# Reading an antibody interface on a Legionella phage envelope protein

The target is a phage envelope protein from Legionella, possibly just one domain of it. The binder is an antibody Fv, made of a heavy variable domain (VH) and a light one (VL).

Target sequence: MKPSTEAIAFIKQSLDGCFNNTIIFPEHVKKLAEMGVIRYEVDLKANHIDYYFNDKTTHREEIALTQTAVNNNFDKESVQKTISAIQQQMIDYPTFLERIVAAGTQKYVVDIIAQQVIYQGMEEQLIEDFPKTEQKQSIPCE

Starting binder: VH: QVQLQESGAEVMKPGASVKISCKATGYTLNLNELEWMKQRPGGGLEYIGEIYTRSGKAYYNEKFKGKATFTADTSSNTAYMQLSSLTSEDSAVYYCARKYGNDYYWGQGTTLTVSS VL: DIELTQSPATLSVTPGDSVSLSCRASQSVGNFLHWYQQKSHEPPRLLIKYVNTLMSGIPSRFSGSGSGTDFTLSINSVETEDFGMYFCGQVVDLPKTFGGGTKLEIK

In silico complex, binder last:
């Protein structure tokens, strides 16, 4: 069983918005959840994104995410600083990808149900909760 | 072809202000940060700060707060740095620079001479 | 601010020699260290990003290594076009900072 053509078109449009800074992370996640996505996984070594739906179907987007080589040492502090930088709008999403790869991230998982992002290195990981919304914030797709 | 073109060399008196421009061609300014650097005689490089040109949000190195002010005009694809209350310590070459795609571009540099 | 200390300040070599330039950070910068080359009367250019990723068009005789606080730029068989200034720069913390530079000159 495949996701609907509408869901796939929405994913492509939303992802393009992330790369050109026309969509922020909460908006991206909201649109994906409305289409039934429960998580997605960004594989920074293989340069693709897998979307998992609540009906157990999947969809893959192939994307050229970064040319920076993945470091085998996972540096949690550097990843945390990179997350802070994109949340403060000091870097764009392509730069965010470059930096987390340089910091040793091989894959990250956006778990929409648990409201967490899991940054995975070779043998370590960093778990970050979704940004809390006490005040209005503009946060580019992380 | 992406290029950053800075305004020409300036000779200024102490106490004056100067505005250095950095015009981008081959891409739009509104998507990336643009950085400003100072290079003294003798080769030392200092980071002044950066502007995220779409939002106008800026970061200033504490050493340059009150000295430098960044602005951008996306309609003319041009960023600006104003230096105020010039002293001889401000004599240097000033560069704008930015990341675009997988490459990093520098302006040609603007030489500022502050003398009596 | 993170201080970057480059050594040696000047390196005099003959074309064909292999050389290494050192950059030491006052605290860990992870892999967020870049190398820049500057020839006379030119702006700097980015040579290597994130320790060891060569920028497009940079010859393979250049390489980088290190992590954390100690970094090395290596040039295998220096060519005449390689003479000039070399700077390291960190992008982990604001303000971004640069080393004082190493001048590579002909012996």
């Amino acid at each position: 069983m495949k996701p609907s053509t509408e869901a796939i078109a929405f994913i492509k449009q939303s992802l393009d918005g992330c790369f050109n800074n026309t969509i922020i992370f909460p908006e991206h996640v909201k649109k994906l959840a409305e289409m039934g996505v429960i998580r997605y996984e960004v594989d920074l070594k293989a340069n693709h994104i897998d979307y998992y739906f609540n009906d157990k179907t999947t969809h893959r987007e192939e994307i050229a995410l970064t040319q920076t080589a993945v470091n085998n040492n996972f540096d949690k502090e550097s990843v945390q600083k990179t997350i802070s930088a994109i949340q403060q709008q000091m870097i764009d999403y392509p730069t965010f990808l470059e930096r987390i790869v340089a910091a040793g991230t091989q894959k990250y998982v956006v778990d929409i149900i648990a409201q967490q992002v899991i940054y995975q290195g070779m043998e370590e990981q960093l778990i970050e909760d979704f940004p809390k919304t006490e005040q209005k914030q503009s946060i580019p797709c992380e | 072809q992406v290029q950053l073109q800075e305004s020409g060399a300036e000779v200024m008196k102490p106490g004056a202000s100067v505005k250095i421009s950095c015009k981008a061609t081959g891409y739009t300014l509104n998507l990336n940060e643009l950085e400003w650097m100072k290079q003294r005689p003798g080769g030392g490089l200092e980071y002044i700060g950066e502007i995220y040109t779409r939002s106008g949000k800026a970061y200033y190195n504490e050493k340059f707060k009150g000295k430098a002010t960044f602005t951008a005009d996306t309609s003319s694809n041009t960023a600006y740095m104003q230096l105020s209350s010039l002293t001889s310590e401000d004599s240097a070459v000033y560069y704008c620079a930015r990341k675009y795609g997988n490459d990093y571009y520098w302006g040609q540099g603007t030489t500022l001479t502050v003398s009596s | 601010d993170i201080e970057l200390t480059q050594s040696p300040a000047t390196l005099s070599v003959t074309p064909g020699d292999s050389v290494s330039l050192s950059c030491r950070a006052s605290q860990s910068v992870g892999n967020f260290l870049h190398w820049y080359q500057q020839k006379s009367h030119e702006p700097p250019r980015l040579l290597i990003k994130y320790v060891n990723t060569l920028m497009s068009g940079i010859p393979s005789r250049f390489s980088g290594s290190g992590s954390g606080t100690d970094f090395t730029l290596s040039i295998n068989s220096v060519e005449t076009e390689d003479f000039g200034m070399y700077f390291c720069g960190q992008v982990v913390d604001l303000p971004k900072t640069f080393g004082g530079g190493t001048k590579l000159e002909i012996k």

The site combines a helical surface, bearing Ser78, Lys81, Glu98, Arg99 and Ala102, with loops around Asn21, Thr66 to Val70, and Gln89 to Asp92. Binder residues always carry a VH or VL label and are numbered sequentially along each chain; unlabelled residues belong to the target.

All structures and binding changes here are computed, with none measured in the lab. Each design is made from the best one so far, called the baseline, and compared with it.

## 1. VH Lys99→Leu / VL Gly30→Leu

VH Lys99, in CDR-H3, forms a salt bridge with Glu98. VL Gly30, in CDR-L1, only grazes Asp75 and Ser78. After these mutations, does the binder hold the target more or less avidly?

Prediction: Far less avidly, it seems. The baseline stands.

VH Leu99 hardly reaches Glu98, while VL Leu30 rests against Glu77 and Ser78. Leaving an acid without one of its positive partners is a plausible cost, though either mutation could be responsible.

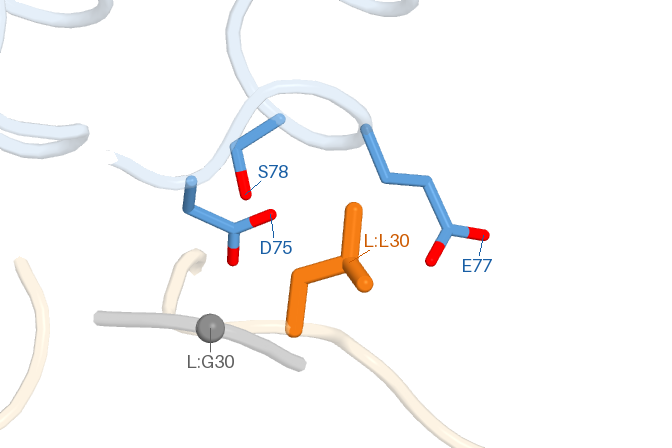
VL Gly30→Leu beside Asp75, Glu77 and Ser78, with the old side chain in gray, the new one in orange and target residues in blue. Dashes in these pictures mark polar contacts in a single prediction; some don't hold up in repeat predictions, and the text doesn't count them.

## 2. VH Lys99→Asn / VL Thr53→Phe

VH Lys99 pairs with Glu98, and VL Thr53, in CDR-L2, brushes Thr68 and Ala69. Keep or toss, binding-wise?

Prediction: Toss; modelled binding worsens.

VL Phe53 lies against Gln67 and Thr68, but VH Asn99 loses the salt bridge and merely skims Thr95. Both neutral replacements of this lysine appear in weaker designs, which suggests that its charge matters, although neither is tested alone.

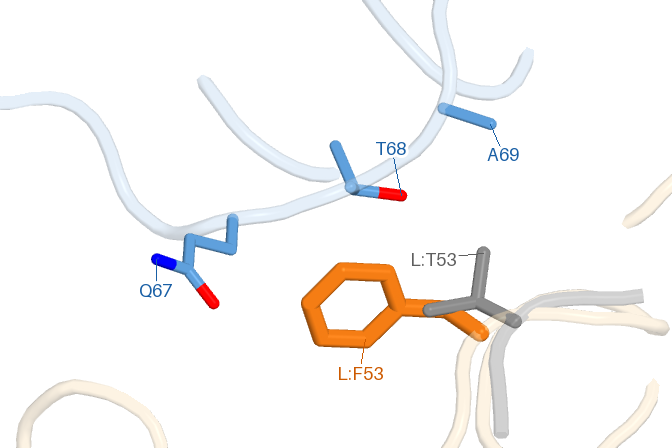
VL Thr53→Phe with Gln67, Thr68 and Ala69.

## 3. VH Leu31→Asn / VL Val92→Leu

VH Leu31, in CDR-H1, makes glancing contact with Asn21, as VL Val92, in CDR-L3, does with Lys81. Does this variant weaken or strengthen the association?

Prediction: It strengthens it, and this design becomes the baseline.

VL Leu92 settles against Lys81, VH Asn31 lightly touches Asp92, and VH Tyr52 gains contact with Met90. The longer leucine may better reach the hydrocarbon stem of the lysine, and asparagine may suit a polar edge. The credit cannot be divided between them.

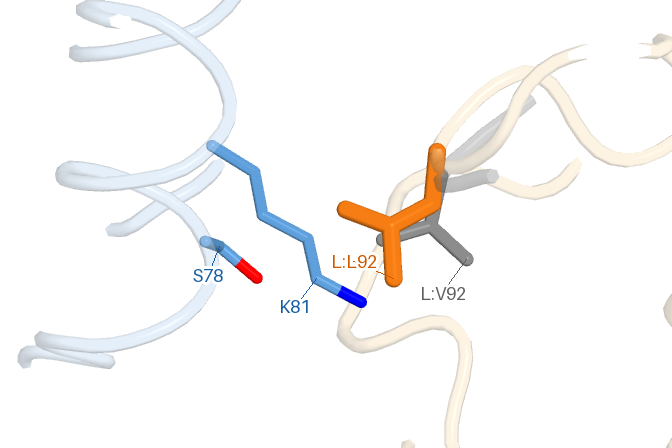
VL Val92→Leu with Ser78 and Lys81.

## 4. VL Phe32→Thr / VL Leu92→Pro

VL Phe32, in CDR-L1, spreads across Ser78, Arg99, Ala102 and Ala103, while VL Leu92 leans on Lys81. Would this pair make the binder stick better?

Prediction: No, computed binding is far worse, and both mutations are dropped.

The binder has no reliable placement, so there are no new contacts to read. Threonine may offer too little nonpolar surface, or proline may distort CDR-L3.

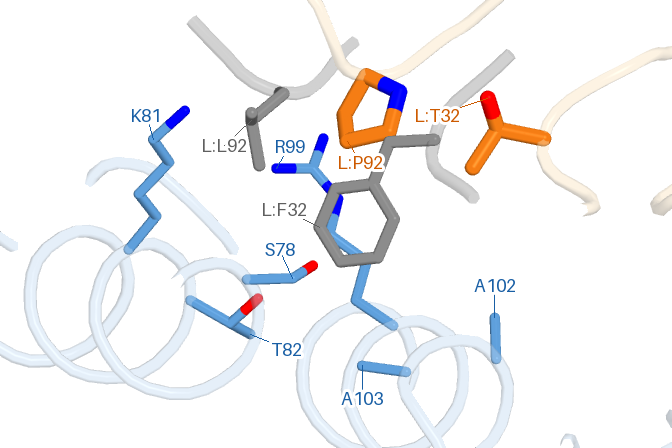
VL Phe32→Thr / VL Leu92→Pro with Ser78, Lys81, Thr82, Arg99, Ala102 and Ala103.

## 5. VH Glu33→His / VL Phe32→Leu

VH Glu33, in CDR-H1, scarcely touches Met90 and Thr95. VL Phe32 covers the patch around Arg99. Assume both are replaced: is binding expected to drop?

Prediction: No, it is expected to rise. Both mutations join the baseline.

VH His33 hydrogen-bonds to the backbone of Gln89 and nestles against Met90, Ile91 and Asp92. VL Leu32 retains only the Arg99 contact. Nearby, VH Ser55 gains a hydrogen bond to Gln89 and VL Asp93 fits against Lys81, while VH Tyr52 loses Met90.

Histidine plausibly helps by supplying a ring and a hydrogen-bond donor while removing a negative charge near Asp92. Its effect is not isolated, but an aromatic ring at VL position 32 appears dispensable.

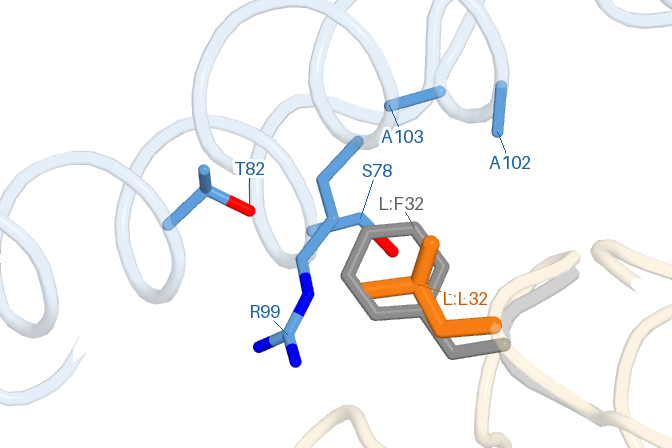
VL Phe32→Leu with Ser78, Thr82, Arg99, Ala102 and Ala103.

## 6. VL Gly30→Phe

VL Gly30 sits just within reach of Asp75 and Ser78. With phenylalanine there, is the target bound more or less avidly?

Prediction: Much less avidly, it seems, so the glycine stays.

No dependable pose emerges. The position may have little room for bulk, or the loop may need the backbone freedom of glycine. This also makes VL Leu30 a suspect in the first design.

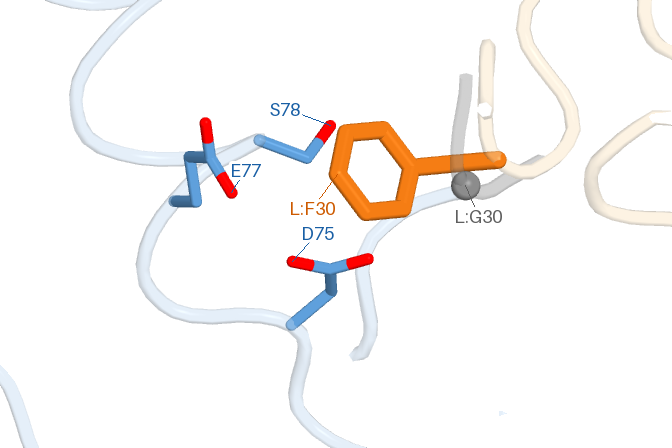
VL Gly30→Phe with Asp75, Glu77 and Ser78.

## 7. VH Asn102→Arg

VH Asn102, in CDR-H3, rests on Thr66. Is arginine one to keep or toss?

Prediction: Either; modelled binding is about the same. The baseline keeps its asparagine.

VH Arg102 only brushes Leu65 and Gln67 and forms no salt bridge. The added charge apparently earns nothing, and giving up the Thr66 contact seems to cost little.

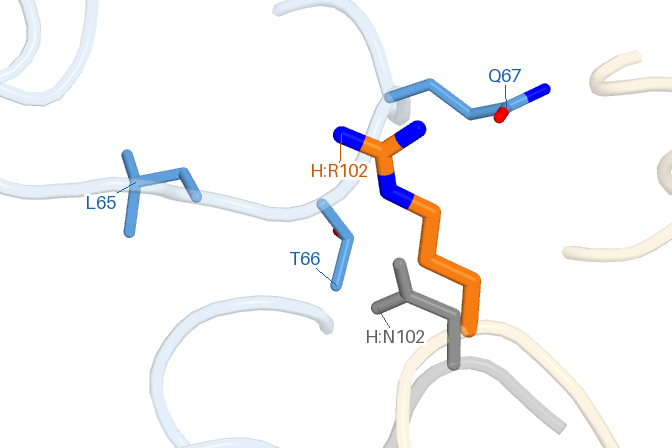
VH Asn102→Arg with Leu65, Thr66 and Gln67.

## 8. VH Ser55→Leu / VL Lys49→Gln

VH Ser55, in CDR-H2, hydrogen-bonds to Gln89. VL Lys49, a framework residue, makes a salt bridge with Glu98. Does the variant weaken or strengthen the association?

Prediction: It weakens it, and the baseline is unchanged.

VH Leu55 contacts Gln89 without the hydrogen bond, and VL Gln49 only skims Thr68 and Glu98. VH Lys57 also loses its bond to the Gln88 backbone, though VH Asn102 gains one to Gln67. The lost polar pairings probably outweigh that gain, and once again a weaker design has taken a lysine away from Glu98.

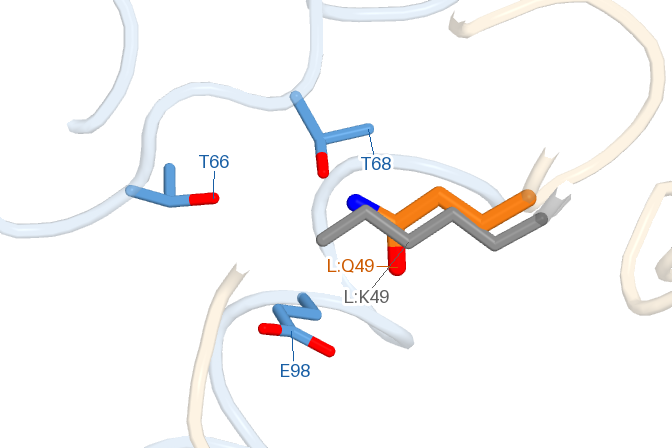
VL Lys49→Gln with Thr66, Thr68 and Glu98.

## 9. VH Asn32→His

VH Asn32, in CDR-H1, is in faint contact with Asn21. Does histidine make the binder stick better?

Prediction: Yes, computed binding improves, and VH His32 is carried forward.

The histidine touches Asn21 just as faintly, and VL Tyr50 loses contact with Thr68. The contacts do not explain the gain; an effect on the shape of the loop is one possibility.

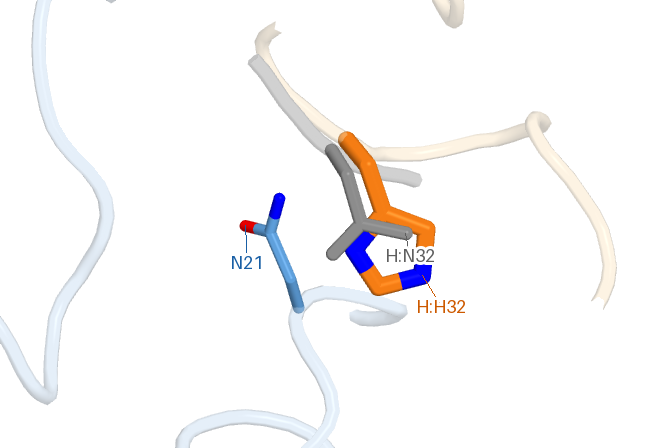
VH Asn32→His with Asn21.

## 10. VL Val91→Tyr

VL Val91, in CDR-L3, lies against Arg99 and hydrogen-bonds to it through its own backbone. Assume tyrosine is introduced: is binding expected to drop?

Prediction: Yes, it is expected to drop sharply. The valine stays.

The binder can no longer be positioned with confidence. Tyrosine often pairs well with arginine, but here the ring probably crowds a spot that valine already fills.

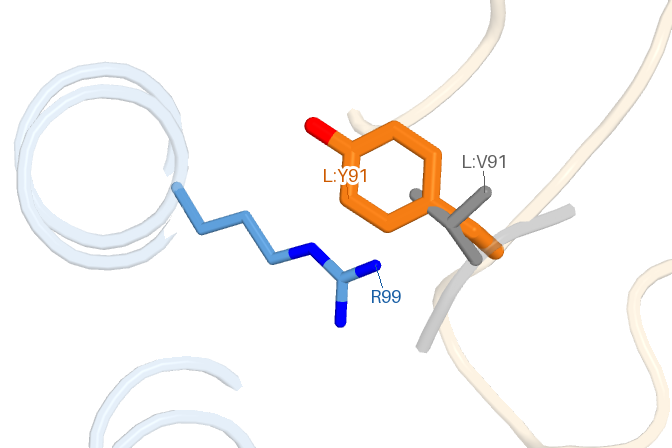
VL Val91→Tyr with Arg99.

## 11. VH Asn102→Thr / VL Leu92→Val

In the present baseline, VH Asn102 touches and hydrogen-bonds to Thr66, while VL Leu92 spans Ser78 and Lys81. After these mutations, is binding more or less avid?

Prediction: Far less avid, it seems. Neither mutation is kept.

VH Thr102 stays against Thr66 without the hydrogen bond, and VL Val92 keeps Lys81 but loses Ser78. VL Tyr50 regains Thr68. Since VH position 102 tolerates arginine, suspicion leans toward the shorter VL side chain, though threonine could carry its own cost.

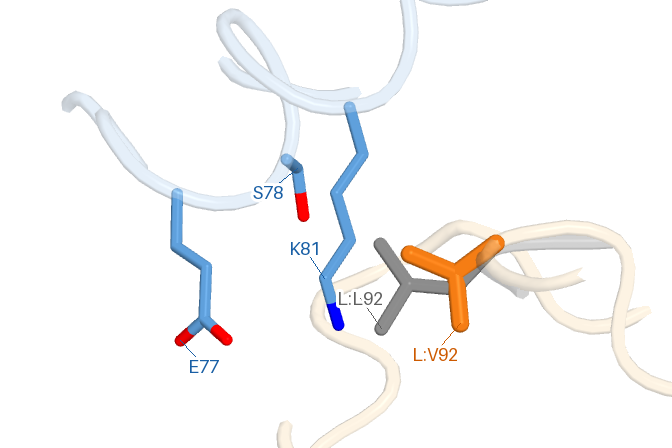
VL Leu92→Val with Glu77, Ser78 and Lys81.

## 12. VH Tyr52→Asn

VH Tyr52, in CDR-H2, presses against Gln89. Keep or toss the asparagine?

Prediction: Toss; modelled binding worsens.

VH Asn52 hardly reaches Gln89. VH Asn31 loses a backbone hydrogen bond to Asn21, although VH Lys99 gains a bond to Thr95. The broad ring likely gives the glutamine a surface that a small amide cannot provide.

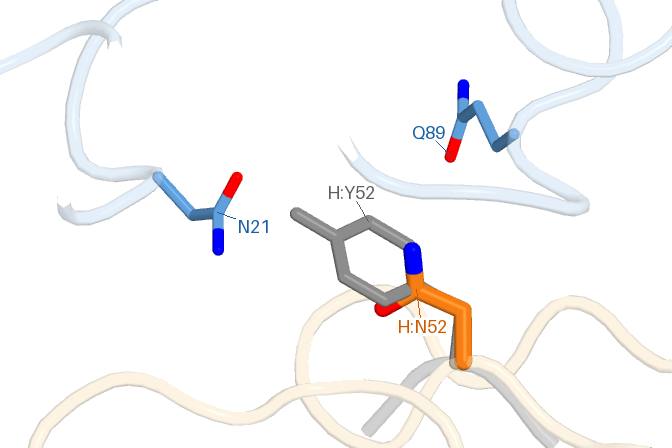
VH Tyr52→Asn with Asn21 and Gln89.

## 13. VL Val51→Pro

VL Val51, in CDR-L2, makes a nonpolar contact with Val70. Does proline weaken or strengthen the association?

Prediction: It weakens it, so the baseline keeps valine.

VL Pro51 has no consistent contact with the target, while VL Tyr50 picks up Thr68. Losing the valine pairing may be the cost, and proline may also strain this short loop.

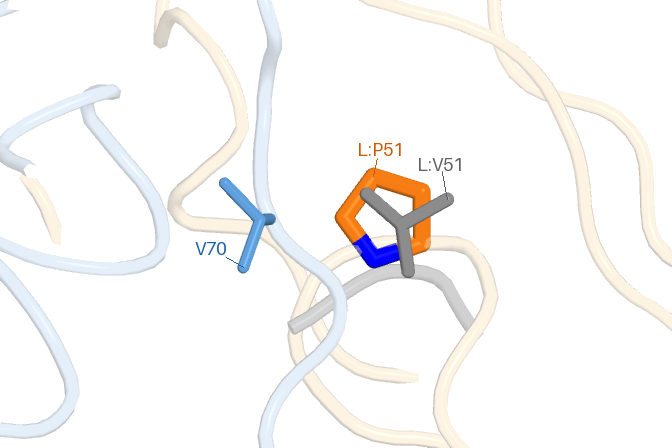
VL Val51→Pro with Val70.

## 14. VH Tyr52→Arg / VL Gly30→Glu

VH Tyr52 supports Gln89, and VL Gly30 lies at the fringe of Asp75 and Ser78. Do two charged side chains make the binder stick better?

Prediction: No, computed binding is far worse, and the baseline stands.

No trustworthy pose is found. Glutamate would add both bulk and negative charge near Asp75, while arginine removes the ring beside Gln89. Each position is sensitive when changed alone, so both may contribute.

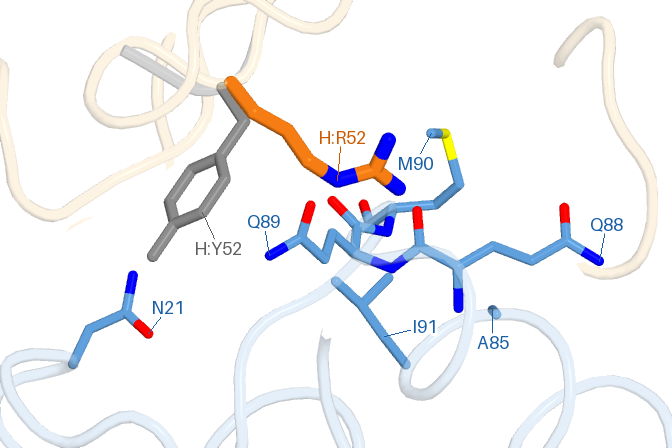
VH Tyr52→Arg, with the variant laid onto the baseline's pose, beside Asn21, Ala85, Gln88, Gln89, Met90 and Ile91.

## 15. VH Tyr52→Gln / VH Lys57→Tyr

VH Tyr52 contacts Gln89. Its CDR-H2 neighbor VH Lys57 hydrogen-bonds to the Gln88 backbone and lies along Met90. Assume both are replaced: is binding expected to drop?

Prediction: Yes, it is expected to drop, and the pair is discarded.

VH Gln52 only grazes Gln89. VH Tyr57 covers Gln89 and Met90 but lacks the bond to Gln88. A ring elsewhere in the loop apparently fails to make up for what is lost.

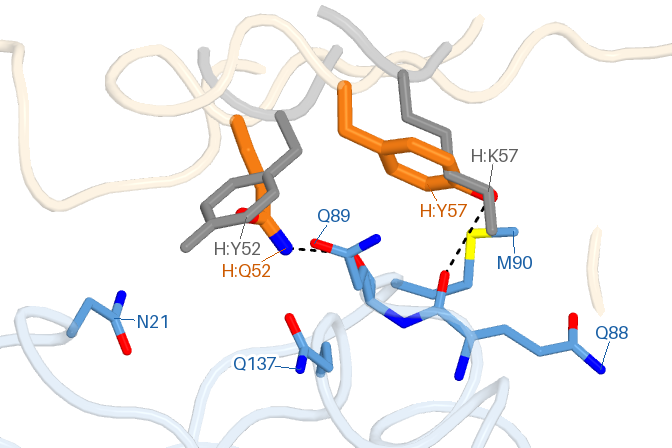
VH Tyr52→Gln / VH Lys57→Tyr with Asn21, Gln88, Gln89, Met90 and Gln137.

## What this target wants from a binder

The best design is the ninth, carrying VH Leu31→Asn / VH Asn32→His / VH Glu33→His / VL Phe32→Leu / VL Val92→Leu. It is predicted to bind far better than the starting binder, with a confidently modelled interface.

Final binder: VH: QVQLQESGAEVMKPGASVKISCKATGYTLNNHHLEWMKQRPGGGLEYIGEIYTRSGKAYYNEKFKGKATFTADTSSNTAYMQLSSLTSEDSAVYYCARKYGNDYYWGQGTTLTVSS VL: DIELTQSPATLSVTPGDSVSLSCRASQSVGNLLHWYQQKSHEPPRLLIKYVNTLMSGIPSRFSGSGSGTDFTLSINSVETEDFGMYFCGQVLDLPKTFGGGTKLEIK

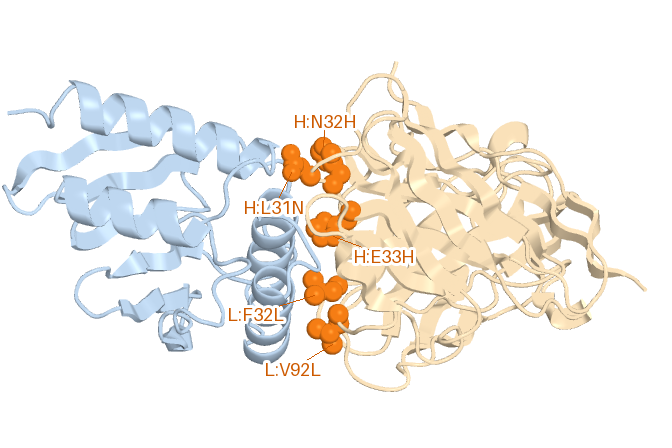
The whole final complex, with the target in pale blue, the binder in pale orange and the side chains that differ from the start as orange spheres.

Around Glu98, the predictions favor positive charge from VH Lys99 and VL Lys49, alongside a hydrogen bond from VL Tyr50. Every design that removes either lysine fares worse, though always with a second mutation present.

Along the helical surface, they favor moderate aliphatic side chains: VL Leu32 and VL Val91 against Arg99, and VL Leu92 across Ser78 and Lys81, where VL Asp93 adds a salt bridge. On the neighboring loop, VL Val51 meets Val70.

Around Gln89 and Met90, they favor rings and hydrogen-bond donors. VH His33, VH Tyr52 and VH Tyr59 supply the rings, while VH His33 and VH Lys57 bond to the target's backbone. Near Asn21, the preferred design has polar VH Asn31 and VH His32, the latter for reasons its contacts leave open.

The predictions argue against replacing VL Gly30 with a large residue, putting a bulky ring at VL position 91, giving up the ring of VH Tyr52, and introducing proline at VL position 51 or, less certainly, 92. A residue's contacts are only a partial guide: VL Gly30 has almost none, yet every design that replaces it is predicted to bind far worse.